Q: The target is a PqqD family protein from Pseudomonadota, possibly one domain of it: MTVIQPTSRLRLGDQVSCQTVDDGAVVLMADSGQLYTCNETTGAFLARVDGRQTFSEIVASFVDEFEIDERTAREDLSELAGNLLDEGIIAPV

The starting minibinder is: KKKYRKYFKRQIYSLAAVLYFLNEEGGVEYYSLAKKIEEKYGIPLDEEEVEYEDISPSQIELIKKLVEKLAKQ

Computed backbone of the complex, before any changes:
């Protein structure tokens, strides 16, 4: 599991196409052909992965939008980011 | 504030199969687009033995939007 640093900035992987909406996301890995459906939490995270925000800024933005405390958000989003990094769906800038 | 739910993601194996079996209206049009995208990106075209759990109407619409976006590229 890759460990994300709070100051890390994240982007979608080079061959990744993503569509997000209120209740989720769909992700295509163009170079492998892998397809994913994602729930609204994953979709909201991916919508914030813009190559400009740090991980800490994404966590703060999540706490502002969702009924979740900062500690839980940081823990869950760290796990999610690690999984997405391992799959190549997102990458460090 | 919105209610929070723990994240998940789930792999799916065929856009064309999902759109053909789950969307009768306009399904032929989206099926043709999905097949072109699957051929372009090497996605498996035949996933008939894969059983999909319930895919929500909202996720079907997301798949349609992705297909439309990729078809324009």
């Amino acid at each position: 599991m890759t460990v994300i640093q709070p100051t890390s900035r994240l982007r979608l992987g080079d061959q990744v196409s993503c569509q997000t909406v209120d209740d989720g996301a769909v992700v295509l890995m163009a170079d492998s052909g892998q397809l994913y459906t994602c729930n609204e939490t994953t979709g909201a995270f991916l919508a914030r992965v813009d190559g400009r925000q740090t991980f800490s800024e994404i966590v703060a933005s999540f706490v502002d939008e969702f009924e979740i405390d900062e500690r839980t958000a940081r823990e869950d989003l760290s796990e999610l980011a690690g999984n997405l990094l391992d799959e190549g769906i997102i990458a460090p800038v | 504030k919105k209610k929070y739910r723990k994240y998940f993601k789930r792999q799916i194996y065929s856009l064309a199969a999902v759109l053909y079996f789950l969307n009768e209206e306009g399904g032929v049009e989206y099926y043709s687009l999905a097949k072109k995208i699957e051929e372009k990106y090497g996605i498996p075209l035949d996933e008939e033995e894969v059983e999909y759990e319930d895919i929500s109407p909202s996720q079907i619409e997301l798949i349609k939007k992705l297909v439309e976006k990729l078809a324009k590229q």

A: The structures and binding changes discussed here all come from computer predictions, not lab measurements.

Q: Is predicted binding stronger or weaker with the binder edits Y7A and L62I?

A: Neither; about equal, so the starting design remains the template, the best design so far. A7 keeps Y7's contacts with target T41 and L80 but loses the hydrogen bond to E79. I62 still meets target V21 and V26, trading T20, G24 and A25 for Q19. The original side chains seem dispensable, unless the edits offset each other.

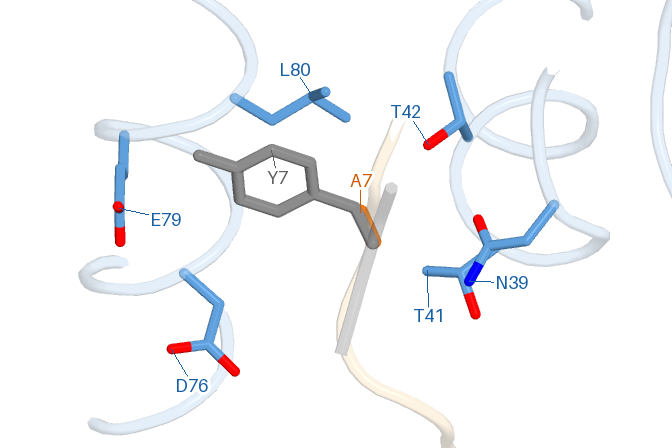
Y7A with target T41, E79 and L80, showing the old side chain in gray, the new in orange and the target in blue. In every panel, a dashed line is a polar contact in that particular model; the description keeps to bonds found in a majority of the models.

Q: Would Y7F with Q11M hurt how the binder sticks?

A: Yes, it's predicted to hurt. F7 lacks the hydroxyl that bonds to target E79, and M11 replaces a polar side chain lying against target Y36. The mutant has no reliable modelled placement, so the cause is unclear, though the E79 bond was lost harmlessly alongside L62I.

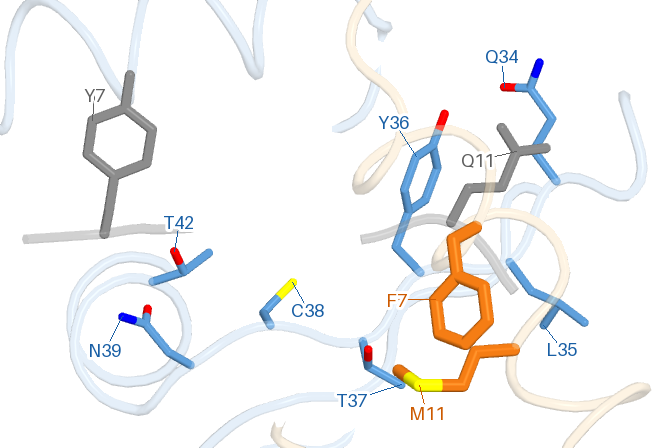
Y7F and Q11M overlaid on the template's pose, with target Y36, T37 and N39.

Q: True or false: with L70I, the binder no longer binds as well as the template.

A: False; it should bind about as well, and the template stays. In the third helix, I70 rests against target L28, which L70 only grazes. Binder Y41 also gains contacts around target A30, but these additions bring no clear benefit.

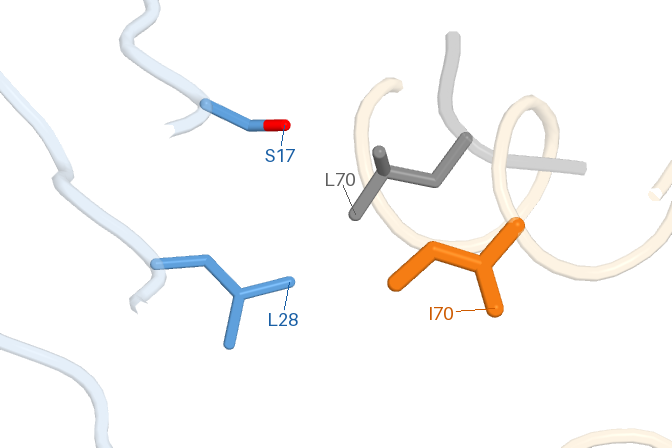
L70I with target S17 and L28.

Q: Would R10P with L62G be a gain or a loss?

A: A predicted gain, making this the new template. P10 cannot donate a backbone hydrogen bond; it lies against target Y36 and C38, while binder Q11 takes over R10's backbone pairing with target T37. Binder F8 loses its backbone bonds, and G62 gives up most contact with the target's V21 to V26 stretch. The shifted strand pairing may fit better, but neither edit is tested alone.

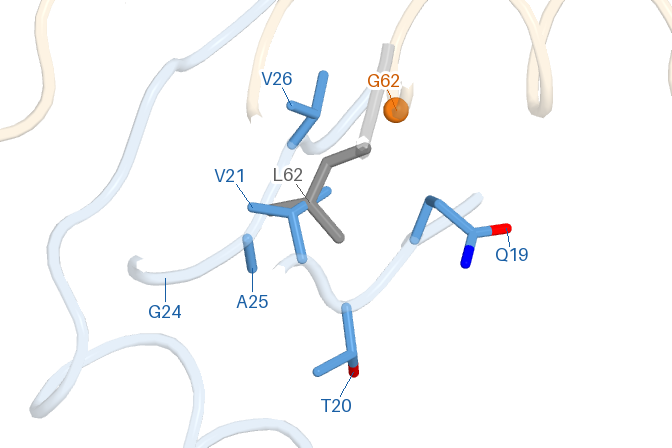
L62G with target T20, V21, G24, A25 and V26.

Q: Is binding stronger or weaker with P10A and Q11F?

A: Much weaker in the prediction, with no trustworthy placement. A10 removes the rigid ring against target Y36 and C38, and F11 adds bulk where the binder's backbone pairs with target T37. Either could unsettle that pairing.

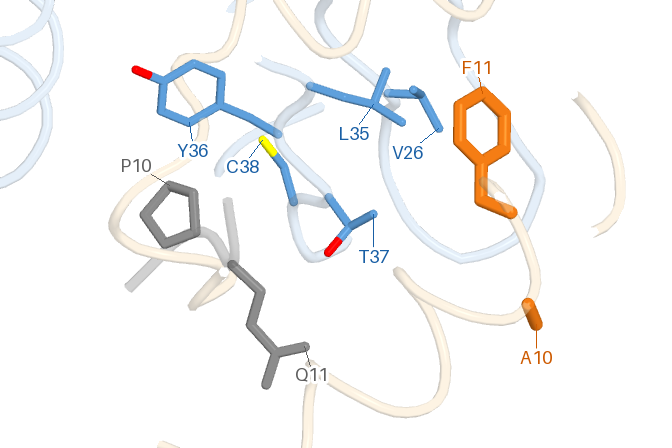
P10A and Q11F overlaid on the template's pose, with target Y36, T37 and C38.

Q: Would K6P with G62K hurt binding?

A: Yes, it's expected to. P6 loses K6's salt bridge to target E79 and backbone bond to N39. K62 gains a salt bridge to target D23, but binder S56 and S58 lose their hydrogen bonds to that same loop. The new charge pair apparently cannot cover the losses.

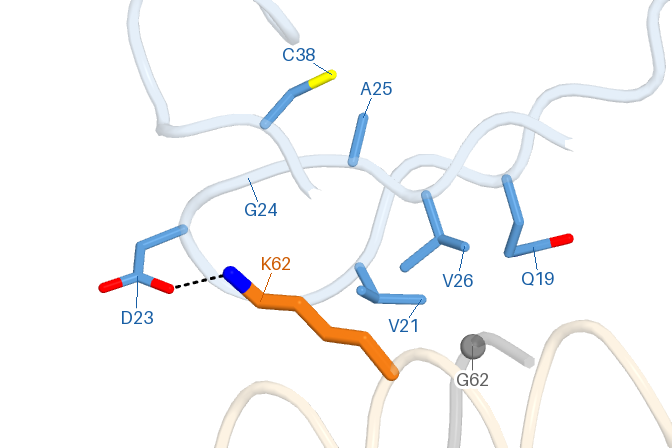
G62K with target V21, D23 and V26.

Q: True or false: K2A with I43F binds less well than the template.

A: False; modelled binding is about level, and the template stands. A2 loses the salt bridge to target E65 but keeps the backbone bonds to E65 and E67, which may matter more. The larger F43 extends its contact from target G33 to A30 and S32.

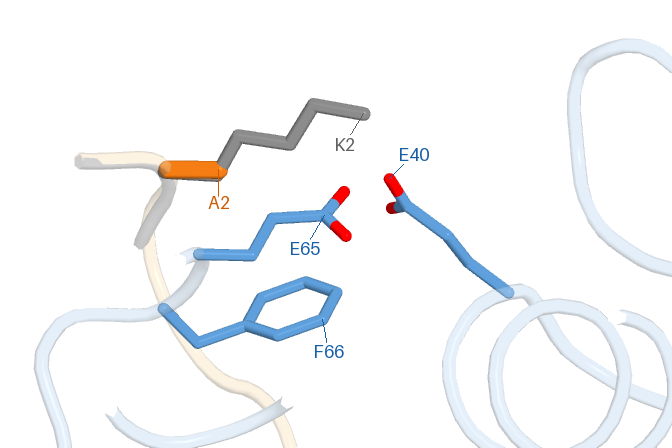
K2A with target E40, E65 and F66.

Q: Are K3Y and Q59W together a gain or a loss?

A: A computed loss. Unlike the peripheral K3, Y3 lies against target F62, F66 and I68 and bonds to D76. W59 spreads onto target V21, D23 and G24 but loses Q59's hydrogen bond to the C38 backbone. Binder K1 and K2 lose hydrogen bonds too, so the added bulk may displace useful contacts.

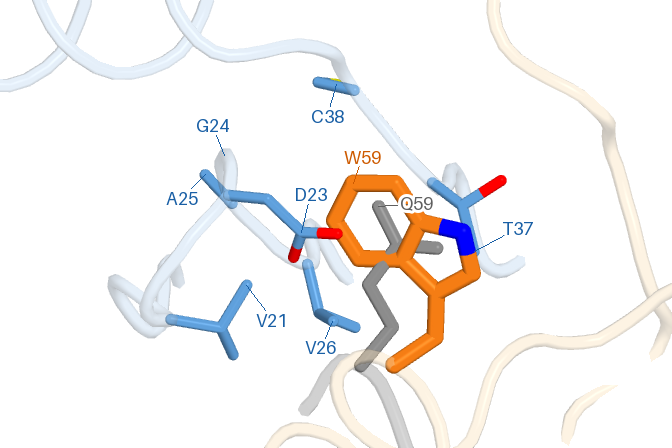
Q59W with target V21, D23, V26, T37 and C38.

Q: Stronger or weaker with K2H and Y7R?

A: Weaker, the prediction says. H2 keeps the backbone bonds but not the salt bridge to target E65. R7 abandons Y7's contacts with target T41 and L80 and its hydrogen bonds to E79 and N83. Since K2A also lacks that salt bridge, the likelier culprit is a charged arginine at a partly nonpolar site.

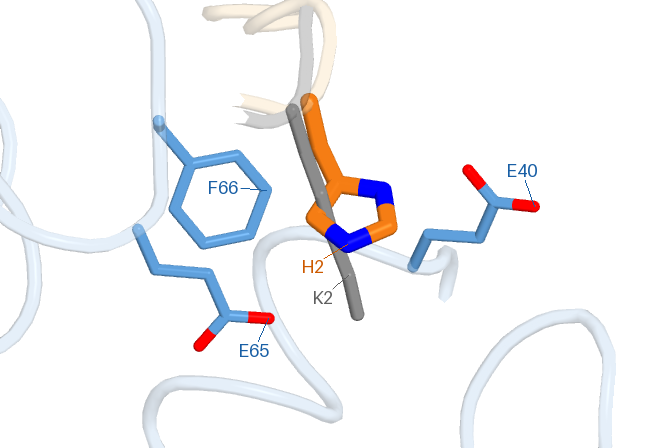
K2H with target E40, E65 and F66.

Q: Would F8I hurt binding?

A: No, it should actually help, and it becomes the template. This loop residue lies against target N39 before and after, while binder K6 loses its backbone bond to N39. A smaller, branched side chain may suit the loop's shape, but the contacts don't explain the gain.

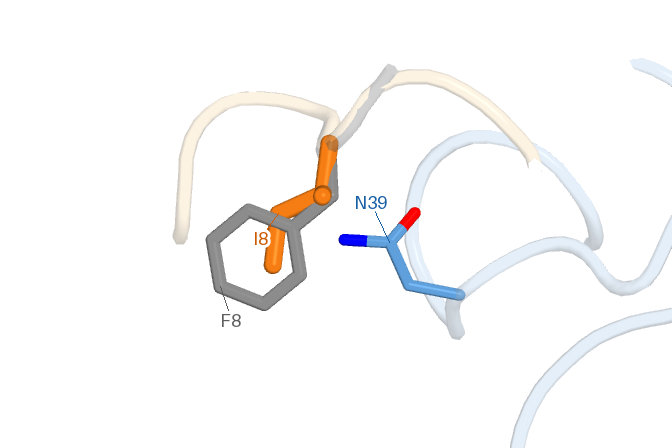
F8I with target N39.

Q: True or false: K1M with L70Y binds less well than the template.

A: False; it's predicted to bind better, and both edits carry forward. M1 keeps contact with target E65, F66 and E67, though it loses K1's bond to the V63 backbone. Y70 sets an aromatic ring against target L28, where leucine sat, and binder R5 gains a salt bridge to target E40. Better nonpolar fit at either position is plausible.

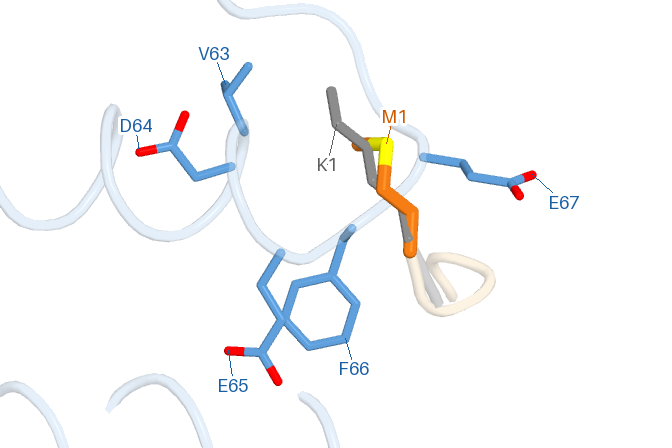
K1M with target V63, D64, E65, F66 and E67.

Q: Would K9E with K69F be a gain or a loss?

A: A large predicted loss. Position 9 only brushes target N83 either way, and position 69 has no lasting contact. Elsewhere, binder Y41 loses its hold on target A30, D31 and S32. Removing two positive charges and adding a negative one may be unfavorable against this acidic target, though the edited residues' contacts reveal little.

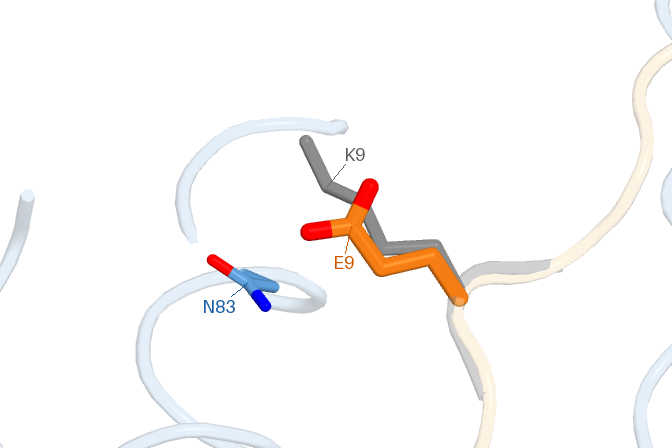
K9E with target N83.

Q: Is binding stronger or weaker with K6F alone?

A: Far weaker, as modelled. F6 still touches target D76 but cannot form the salt bridge to E79, and binder M1 comes away from target E65, F66 and E67. This suggests that lysine between the two acidic residues helps anchor the whole N-terminal loop.

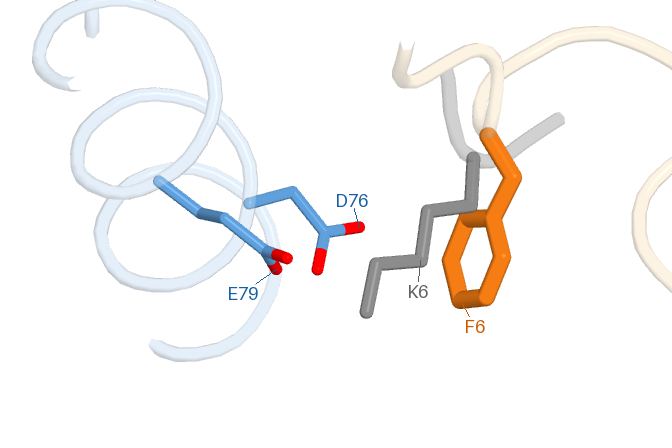
K6F with target D76 and E79.

Q: Would Y41F with S56T hurt binding?

A: No, the pair is expected to help, and gives the next template. In the second helix, F41 loses the hydroxyl's bond to the target's A30 backbone but stays against D31, S32 and G33. T56 keeps serine's hydrogen bond to target D23 and adds packing there, perhaps through its extra methyl group. The credit cannot be divided.

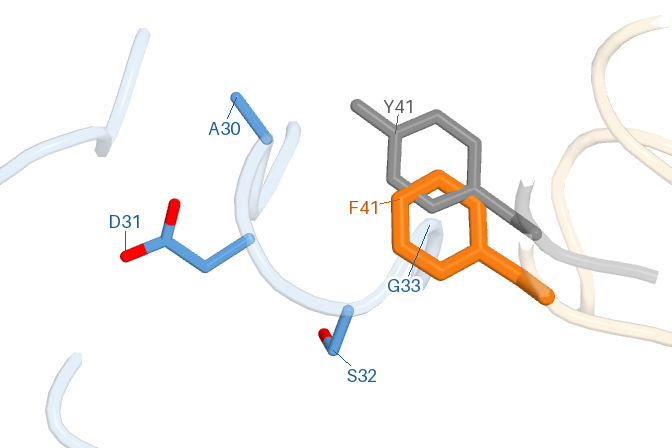
Y41F with target A30, D31, S32 and G33.

Q: True or false: K6F with E39K binds less well than the template.

A: True; predicted binding falls sharply, and no dependable placement emerges. Binder E39 has no stable target contact, and making it positive doesn't rescue the mutant. Losing the lysine that pairs with target E79 is probably explanation enough.

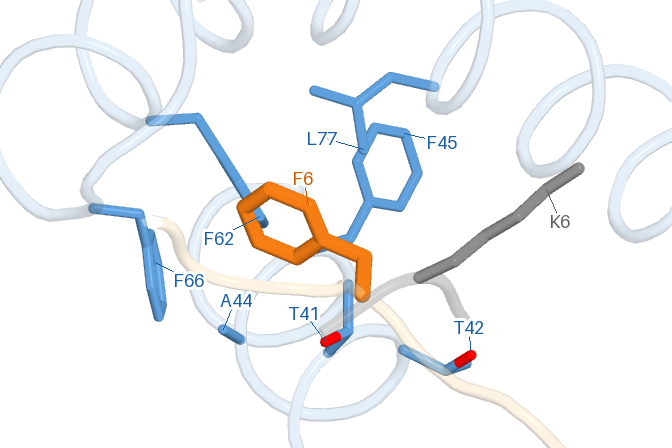
K6F overlaid on the template's pose, with target T41, F45, F62, F66 and L77.

Q: Are M1Y and K2V a gain or a loss?

A: A large loss in the prediction. Y1 keeps M1's contacts and adds target D64. V2 retains the backbone bonds but loses its side-chain contact and salt bridge with target E65. K2A tolerated that loss in an earlier template, so the contacts leave this drop largely unexplained.

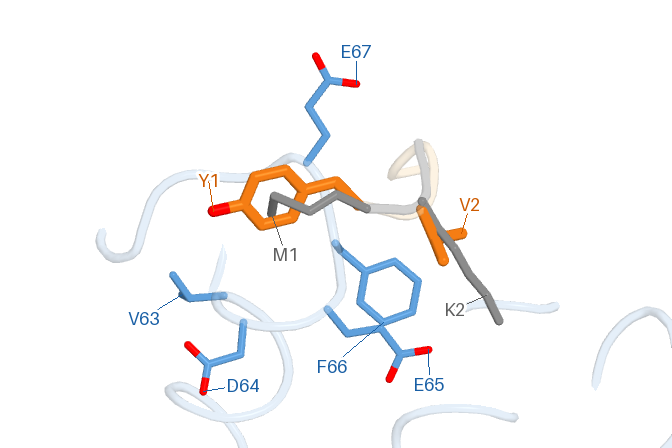
M1Y and K2V with target D64, E65, F66 and E67.

Q: Stronger or weaker with K6F and L66F?

A: Predicted to be much weaker, with the binder's placement uncertain. Binder L66 nestles against target S17, Q19, V26 and V27, where a ring might crowd. But K6F, which removes the salt bridge to target E79, is damaging by itself, so L66F cannot be judged.

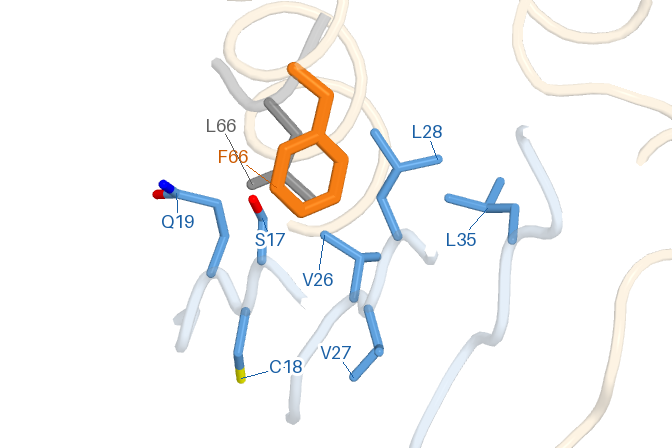
L66F overlaid on the template's pose, with target S17, Q19, V26 and V27.

Q: Would M1L with I8Q hurt binding?

A: Yes, it's predicted to hurt badly. L1 leaves the target's E65 to E67 stretch, and binder K2 loses its backbone bonds and salt bridge there. The polar Q8 only skims target N39, where I8 sat closely. Either edit could be loosening the N-terminal loop.

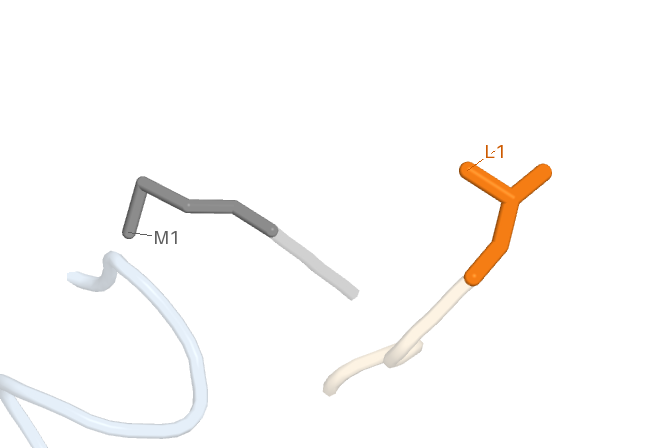
M1L, with the old binder overlaid on the new pose and no target residue near enough to draw.

Q: Which design is best overall?

A: The template carrying K1M, F8I, R10P, Y41F, S56T, L62G and L70Y. Its interface is confidently modelled, and its predicted binding is far better than the starting design's: MKKYRKYIKPQIYSLAAVLYFLNEEGGVEYYSLAKKIEEKFGIPLDEEEVEYEDITPSQIEGIKKLVEKYAKQ

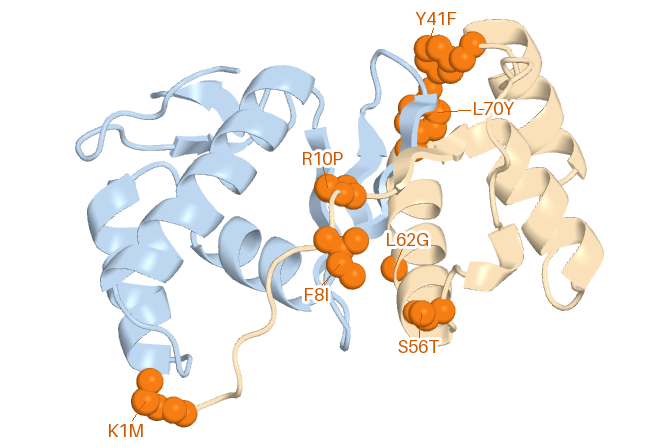
The final complex, with the target pale blue, the binder pale orange and the changed side chains as orange spheres.

Q: What does this target want from a binder?

A: The predictions favor an extended loop along the target's acidic face. The clearest side-chain preference is for binder K6, by target D76 and E79. Binder position 2 pairs its backbone with target E65 and E67, with methionine before it, while Y4 and Y7 flank target T41. Isoleucine beats phenylalanine at binder position 8, and P10 leads into a strand where Q11 and Y13 pair with target T37 and L35.

Elsewhere, the favored design covers target V26, L28 and L35 with nonpolar or aromatic groups from I63, L66 and Y70. It sets F41 against target D31 to G33, offers T56's hydroxyl to target D23, and has glycine at 62. Most of these preferences rest on paired edits or modelled contacts alone.

The predictions argue most firmly against phenylalanine at binder position 6. More tentatively, they disfavor proline there, arginine at 7, glutamine at 8, glutamate at 9, large nonpolar residues at 11, and added bulk that gains contacts at the expense of backbone hydrogen bonds.